How can a small protein grip a greasy surface in one definite orientation? The target here, an Fe-S oxidoreductase, presents a helical site rich in aromatic and aliphatic side chains. Burying such groups away from water is favorable, but they offer few directional bonds to hold a partner in place.

Target sequence: MSAGPRALPLARLGYWYATGVGFLWGLIWSTGPIERHDGLWVFRGMPKWTFGRGGSCVGSCYLTDQNAGPAVLRHERVHREQWRRYGLAMPLLYALAGRDPLRNRFEVEAGLRDGGYLRGPVPRTAAAHTDRPPHQAPPTLGA

Starting binder, a 68-residue minibinder with three helices: QSMPYFFFGFLFLIFNALFGGDYEEARKIAEKLLKAMKENGISELHIKRAKAIYDILLKISKKREEEQ

Folding the sequences together gives this model.
């Protein structure tokens, strides 16, 4: 119905709200460069107590000390899209997906290797193989 | 240990007040944030940035009072 006022999509509104809070947080605490990278606002030089693990993605804001290499930014762009999709429900849905990041569907979707959860060579990562259409290769050598 | 949640809470409440159009409430919360930063030994660099945000909110709040 386009005849009356139209509310913004709840997810998009929540995403903008989260981006605003994240941007404000970064403006206060960042001591390094603030840069735009493919849809992310990257705040560097954040004190370690202001973000979780290697960095935190809040809306389109990625808040970190120095952990902003290309792989991590690929990973964090997926988190931005999750914020766009789920809005303010994102932190709750993330928590409900479990405390083990290796089994959390949001971290798996963002890429466990890109996010720094996997080390060493893995010839065929789960992201490339397990997301294929219904045909599954039979189990072969685990190497 | 609860330090990040403490300061994050202030910023969440400031933005929530702004989202609701209550600029005076946002200013009041920003004032409390500044006091908490000073009481917790936060460096002058970060206090100055929070002060800049407070000053913007004060200006907005005064302008809206004048429009009434």
């Amino acid at each position: 119905m386009s005849a009356g006022p139209r509310a913004l999509p709840l997810a998009r509104l929540g995403y903008w709200y989260a981006t605003g809070v994240g941007f404000l947080w970064g403006l206060i605490w960042s001591t390094g460069p603030i840069e735009r990278h493919d849809g992310l606002w990257v705040f560097r030089g954040m004190p370690k107590w202001t973000f979780g693990r290697g960095g935190s993605c809040v809306g389109s804001c990625y808040l970190t000390d120095q952990n902003a290499g290309p792989a991590v930014l690929r990973h964090e762009r997926v988190h931005r899209e999750q914020w766009r999709r789920y809005g303010l429900a994102m932190p709750l849905l993330y928590a409900l997906a479990g405390r083990d990041p290796l089994r959390n569907r949001f971290e798996v979707e963002a890429g466990l290797r890109d996010g720094g959860y996997l080390r060493g060579p893995v010839p065929r990562t789960a992201a490339a193989h397990t997301d294929r259409p219904p045909h599954q290769a039979p189990p072969t050598l685990g190497a | 240990q609860s330090m990040p949640y403490f300061f994050f809470g202030f910023l969440f409440l400031i933005f929530n007040a702004l989202f609701g159009g209550d600029y005076e409430e946002a200013r009041k919360i920003a004032e409390k944030l500044l006091k908490a930063m000073k009481e917790n030994g936060i460096s002058e660099l970060h206090i100055k940035r929070a002060k800049a945000i407070y000053d913007i909110l004060l200006k907005i709040s005064k302008k809206r009072e004048e429009e009434q």

All structures and binding outcomes here are computed, and none has been tested by experiment. Each variant is built on and compared with the baseline, the best design so far. Residues belong to the binder unless marked as the target's.

## Variant 1

In helix 1, Phe15 rests on target Tyr17, Gly20 and Val21, and Phe19 on target Leu13 and Tyr17. In helix 3, Arg49 touches target Ile28 and hydrogen-bonds to the backbone of target Leu27 and Ser30. Is binding tighter or looser after Phe15Ile, Phe19Ile and Arg49Tyr?

Prediction: Looser. No reliable bound arrangement emerges. Losing two broad rings and arginine's hydrogen-bond donors could all contribute.

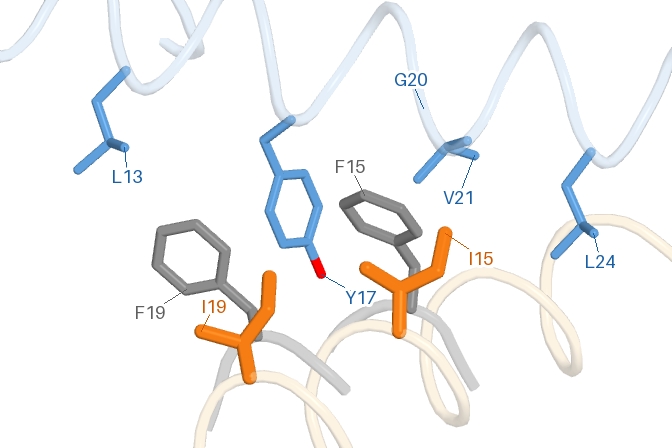
Phe15Ile and Phe19Ile overlaid on the baseline pose near target Leu13, Tyr17 and Val21, with old side chains gray, new ones orange and target residues blue. Here and below, any dashes link polar atoms that lie close in one sampled model; the text follows the consensus of the predictions, so the two can differ.

## Variant 2

Leu33 in helix 2 grazes target Ile28, while Ala50 in helix 3 sits against it. Would Leu33Met with Ala50Ser be worth keeping?

Prediction: No, binding declines. The binder's placement becomes uncertain, perhaps because serine brings a hydroxyl against a side chain that cannot hydrogen-bond.

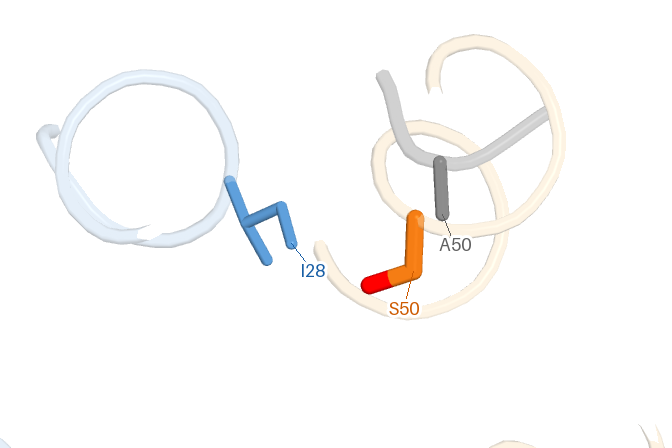
Ala50Ser beside target Ile28.

## Variant 3

Phe8 in helix 1 lies against target Val21 and Trp25, Phe15 covers the patch around target Gly20, and Arg49 bonds to the target backbone. True or false: a variant with Phe8His, Phe15Leu and Arg49His would outperform the baseline.

Prediction: False, it would underperform. New contacts cannot be assigned with confidence. Histidine is more polar than phenylalanine and shorter than arginine, so both burial and reach may suffer.

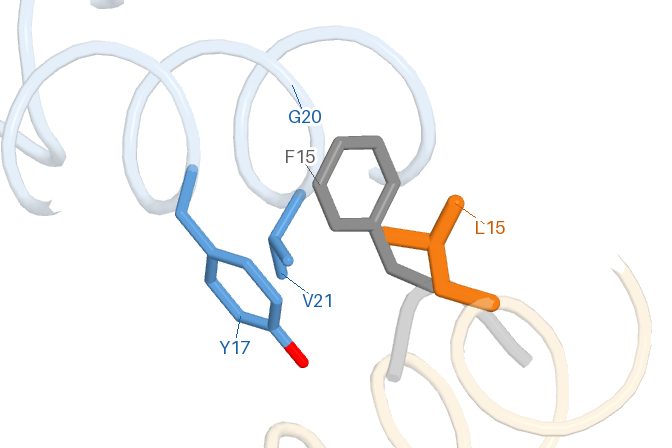
Phe15Leu overlaid on the baseline pose near target Tyr17, Gly20 and Val21.

## Variant 4

Met37 in helix 2 contacts target Trp29, and Ile53 in helix 3 meets target Leu24 and Ile28. Is the variant with Met37Ser and Ile53Phe worse at binding than the baseline?

Prediction: Yes, it is worse. It finds no convincing fit. Serine may leave the tryptophan uncovered, or phenylalanine may crowd the target helix.

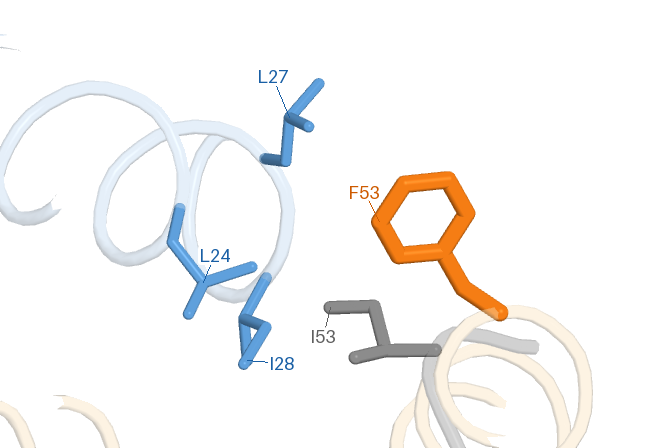
Ile53Phe overlaid on the baseline pose near target Leu24, Leu27 and Ile28.

## Variant 5

Pro4, early in helix 1, touches target Trp49, whereas Glu67 in helix 3 has no lasting target contact. Do Pro4Lys and Glu67Ala bring a gain in affinity?

Prediction: Yes, affinity improves, and both enter the baseline. Lys4 still meets target Trp49, plausibly because its long, positively charged side chain suits an aromatic ring. Ile53 gains target Leu27 and Leu57 gains target Leu24, while Phe15 loses target Gly20 and Val21, and Asn16 its backbone hydrogen bond to target Tyr17. These mixed shifts do not clearly explain the gain.

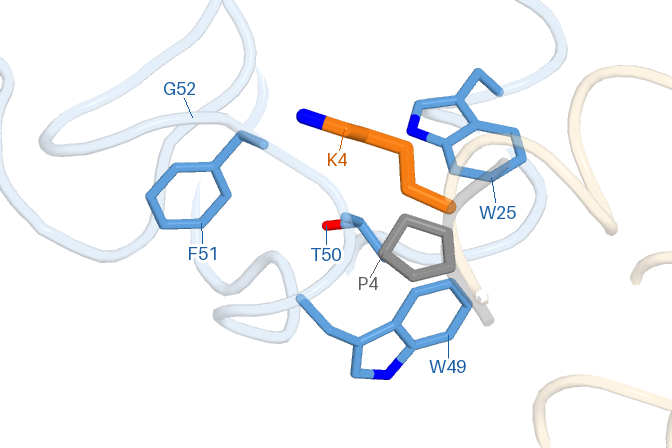
Pro4Lys near target Trp25, Trp49 and Thr50.

## Variant 6

Gln1, at the chain's start, touches target Trp49. Phe8 contacts target Val21 and Trp25, and Met37 target Trp29. Tighter or looser after Gln1Asn, Phe8Pro and Met37Leu?

Prediction: Much looser. No dependable complex appears. Proline is a natural suspect, since it removes a contacting ring and tends to break helices, but it is not tested alone.

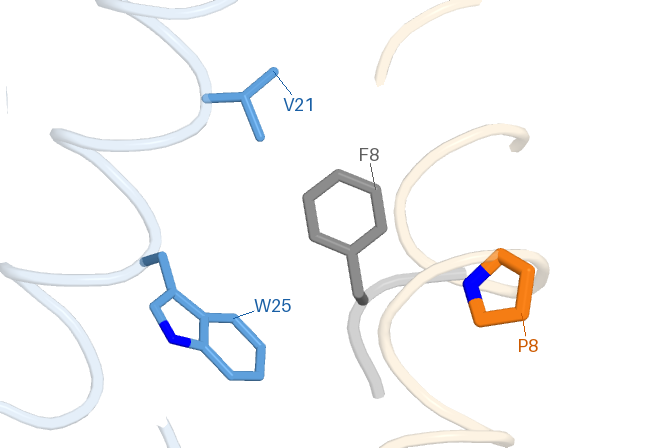
Phe8Pro overlaid on the baseline pose near target Val21 and Trp25.

## Variant 7

His46 in helix 3 leans on target Trp29 and hydrogen-bonds to the backbone of target Ile28, a residue Ala50 now only brushes. Would His46Lys and Ala50Gly be worth adopting?

Prediction: No, binding declines sharply. The docking is unresolved. Lysine may fail to reproduce histidine's pairing of a flat ring with a hydrogen bond, and glycine may loosen the helix.

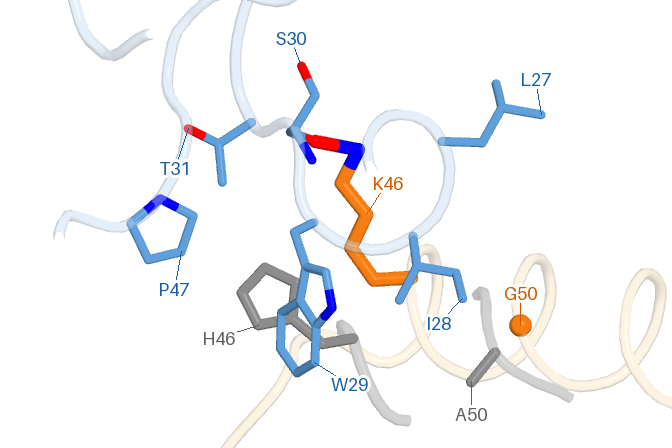
His46Lys and Ala50Gly near target Ile28 and Trp29.

## Variant 8

Gln1 and Lys4 both touch target Trp49, while Ile53 lies against target Leu27 and Ile28. True or false: Gln1Met, Lys4Val and Ile53Tyr together would beat the baseline.

Prediction: False, they would fall far short. The binder has no trustworthy position. A second setback involving a ring at position 53 suggests limited room, although the other replacements may share the blame.

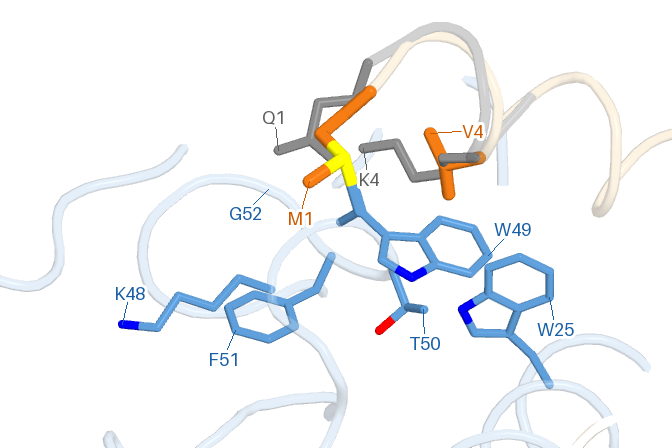
Lys4Val and Gln1Met near target Trp25, Lys48 and Trp49.

## Variant 9

Phe12 in helix 1 presses on target Tyr17, and Lys38 in helix 2 makes no persistent target contact. Does the variant with Phe12Gln and Lys38Arg bind worse than the baseline?

Prediction: No, it binds far better and becomes the baseline. Gln12 only skims target Tyr17 and Val21, but Phe15 regains target Val21 and Asn16 settles against target Tyr17. Removing a bulky ring may let its neighbors seat more closely, though Arg38 could also contribute.

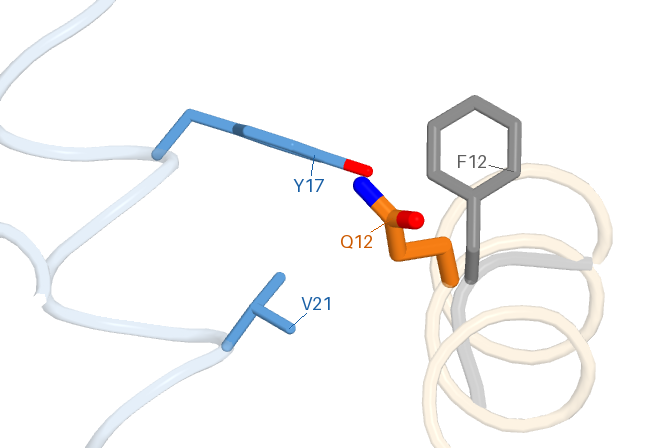
Phe12Gln beside target Tyr17 and Val21.

## Variant 10

Phe8 still rests on target Val21 and Trp25, and His46 engages target Ile28 and Trp29. Do Phe8Tyr and His46Arg raise affinity?

Prediction: No, they greatly reduce it. No credible interface remains to inspect. Tyrosine's hydroxyl may be costly to bury, or arginine may be too long to make histidine's backbone bond.

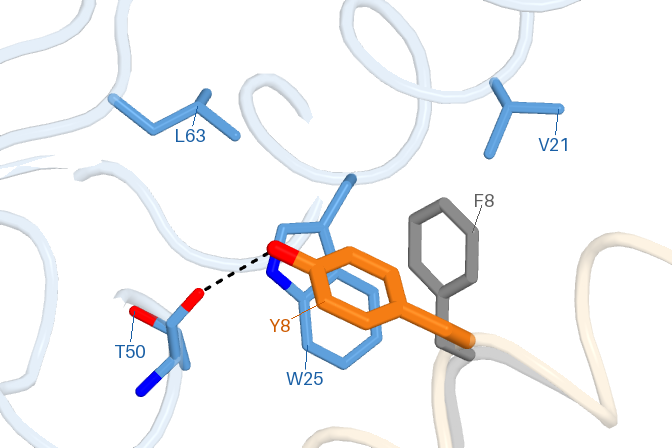
Phe8Tyr among target Val21, Trp25, Thr50 and Leu63.

## Variant 11

In helix 1, Asn16 both touches and hydrogen-bonds to target Tyr17, while Phe6 has no regular target partner. Tighter or looser after Phe6Glu and Asn16Thr?

Prediction: Neither, really, so the baseline stays. Thr16 keeps the hydrogen bond but not the packing. The Gln12 backbone gains a bond to target Tyr17, and Phe19 reaches target Leu13, so gains and losses may cancel.

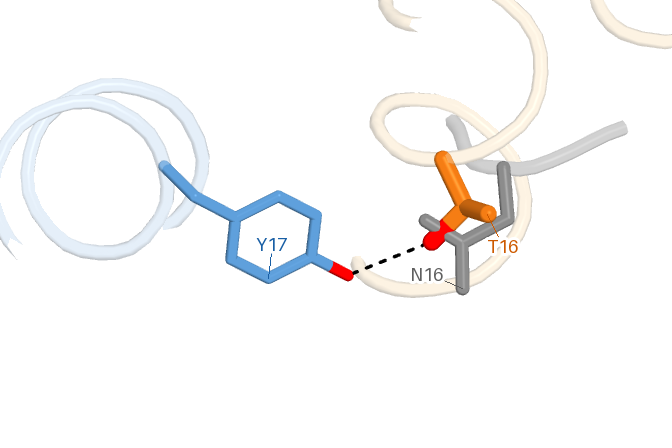
Asn16Thr beside target Tyr17.

## Variant 12

Asn16 again starts out bonded to target Tyr17, and Ala30 in helix 2 has no steady hold on the target. Would Asn16Ser with Ala30Leu be worth keeping?

Prediction: No, binding drops steeply. Neither new residue keeps a target contact, and Phe15 loses target Val21. Serine, lacking threonine's methyl group, may position its hydroxyl less firmly. Alternatively, the larger Leu30 may disturb the binder's fold.

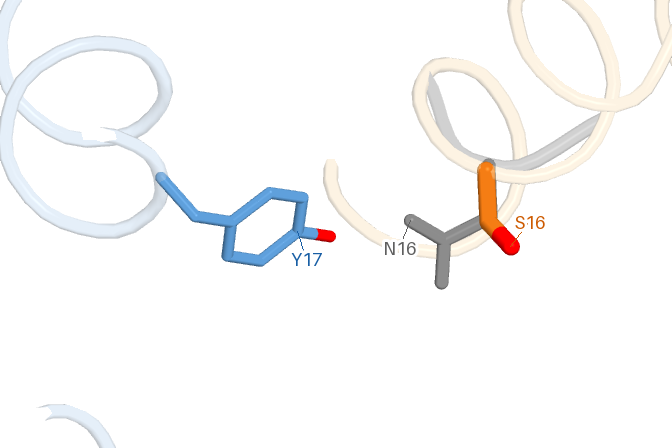
Asn16Ser beside target Tyr17.

## Variant 13

Leu11 in helix 1 nestles among target Val21, Leu24 and Trp25. Arg49 hydrogen-bonds to the backbone of target Leu27, Ile28 and Ser30. True or false: Leu11Tyr with Arg49Phe would outperform the baseline.

Prediction: False, it would do far worse. The binding geometry is left in doubt. Phenylalanine's side chain cannot supply arginine's hydrogen bonds, and tyrosine may be too large for leucine's niche.

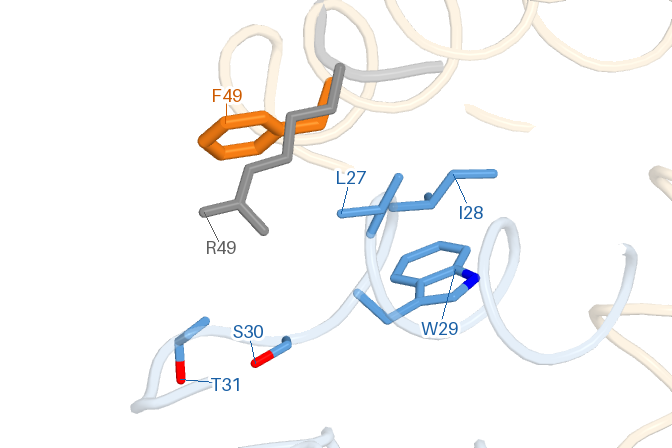
Arg49Phe overlaid on the baseline pose near target Leu27, Ile28 and Ser30.

## Variant 14

Ile53 contacts target Leu27 and Ile28, whereas Phe10 in helix 1 and Ile56 in helix 3 lack stable target contacts. Is the variant with Phe10Leu, Ile53Ala and Ile56Leu a worse binder than the baseline?

Prediction: No, it is better, and all three carry forward. Ala53 keeps only target Ile28, neither leucine engages the target, and Arg49 loses its bond to the backbone of target Ile28. Contacts alone do not explain the gain. Small, helix-favoring alanine may ease the fit, consistent with the setbacks involving rings here, or the leucines may help the fold.

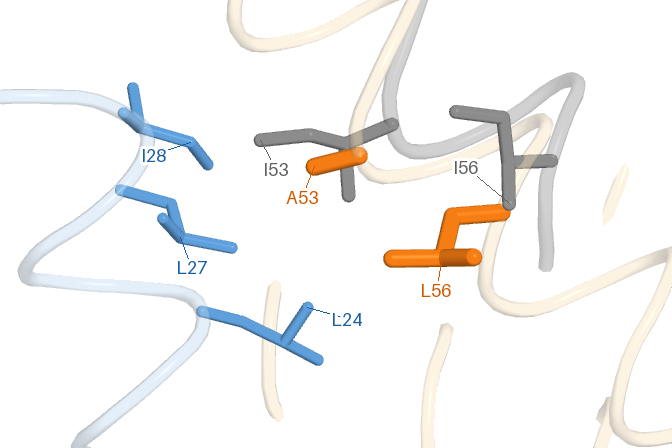
Ile53Ala and Ile56Leu near target Leu24, Leu27 and Ile28.

## Variant 15

Asn16 retains its packing and hydrogen bond with target Tyr17, and Arg64, late in helix 3, has no consistent target contact. Do Asn16Thr and Arg64Trp increase affinity?

Prediction: No, affinity is about unchanged, and neither is kept. Thr16 and the Gln12 backbone again bond to target Tyr17, while Trp64 finds no target partner. Threonine appears to be an adequate stand-in.

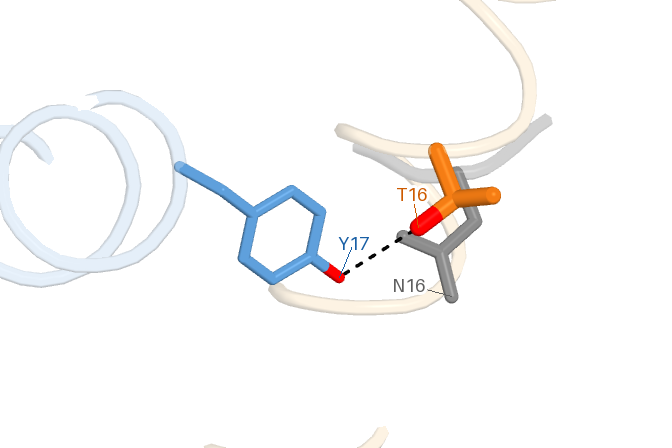
Asn16Thr next to target Tyr17.

## Variant 16

Arg27 and Lys32 sit in helix 2 without sustained target contacts. Tighter or looser after Arg27Lys and Lys32Glu?

Prediction: Neither, really, and the baseline stands. The new side chains also stay off the target, which probably explains why even a charge reversal matters little.

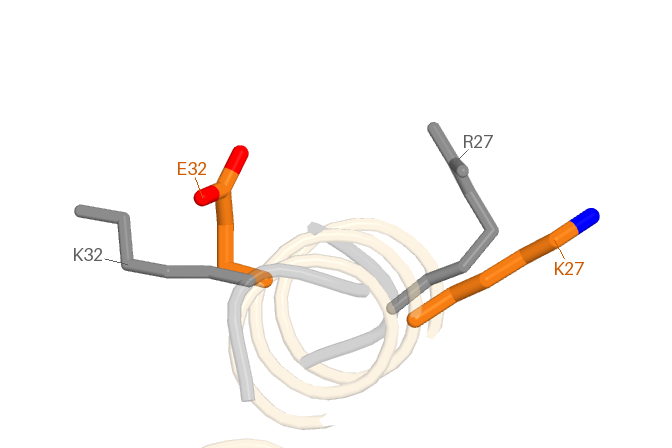
Arg27Lys and Lys32Glu, with no target residue close enough to draw.

## Variant 17

Phe6 has no fixed target contact, and Leu45 in helix 3 just grazes target Thr31. Would Phe6Glu and Leu45Ile be worth adopting?

Prediction: Not especially; binding barely changes, so both are dropped. Neither new residue holds on to the target, although Phe7 picks up target Trp29. Both replaced positions seem peripheral.

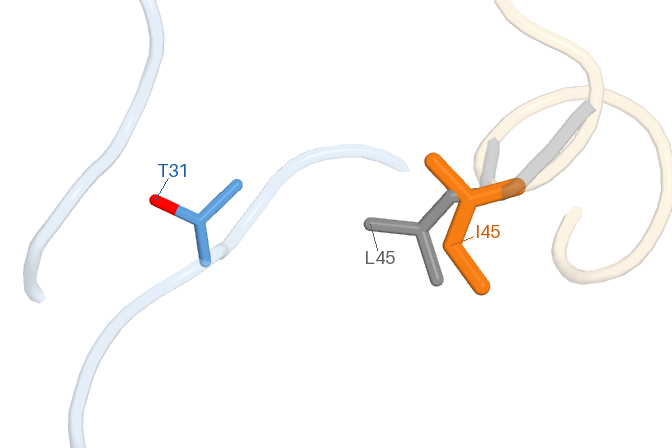
Leu45Ile near target Thr31.

## The resulting design

The best design is variant 14, which is predicted to bind far better than the start and has a confidently modeled interface. It carries Pro4Lys, Phe10Leu, Phe12Gln, Lys38Arg, Ile53Ala, Ile56Leu and Glu67Ala.

Final sequence: QSMKYFFFGLLQLIFNALFGGDYEEARKIAEKLLKAMRENGISELHIKRAKAAYDLLLKISKKREEAQ

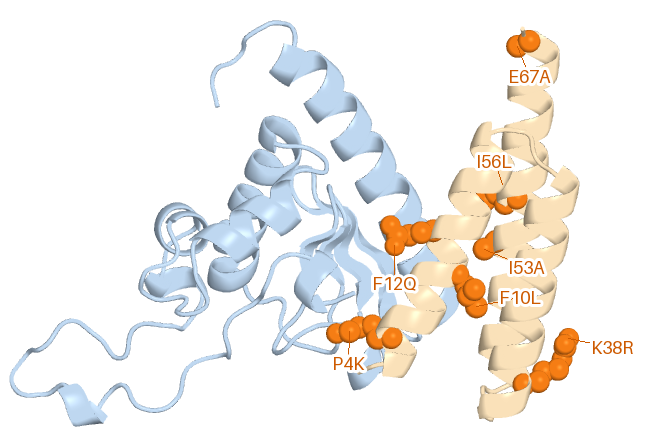
The whole final complex, with the target pale blue, the binder pale orange and side chains that differ from the start as orange spheres.

## What this target wants

The predictions favor a hydrophobic stripe on helix 1, where Phe7, Phe8, Leu11 and Phe15 together cover target Tyr17, Gly20, Val21, Leu24, Trp25 and Ile28. At one end, Met3, Lys4 and Phe7 meet target Trp49. At the other, polar side chains are favored: Gln12 and Asn16 both hydrogen-bond to target Tyr17 in the final model, and threonine serves about equally at position 16.

Alongside the stripe, Met37, the loop residue Ile42 and His46 gather around target Trp29. His46 and Arg49 supply direction by bonding to the backbone of target Ile28 and Ser30, respectively. Small alanines at positions 50 and 53 sit against target Ile28, and Leu57 covers target Leu24.

Because replacements always come in groups, lessons about single positions remain inferences. The predictions disfavor variants that replace Phe8, Leu11, Phe15, Met37, His46 or Arg49, put serine at 16, put serine or glycine at 50, or put a ring at 53. Even on this greasy site, they favor well-fitted nonpolar groups flanked by hydrogen bonds over added bulk.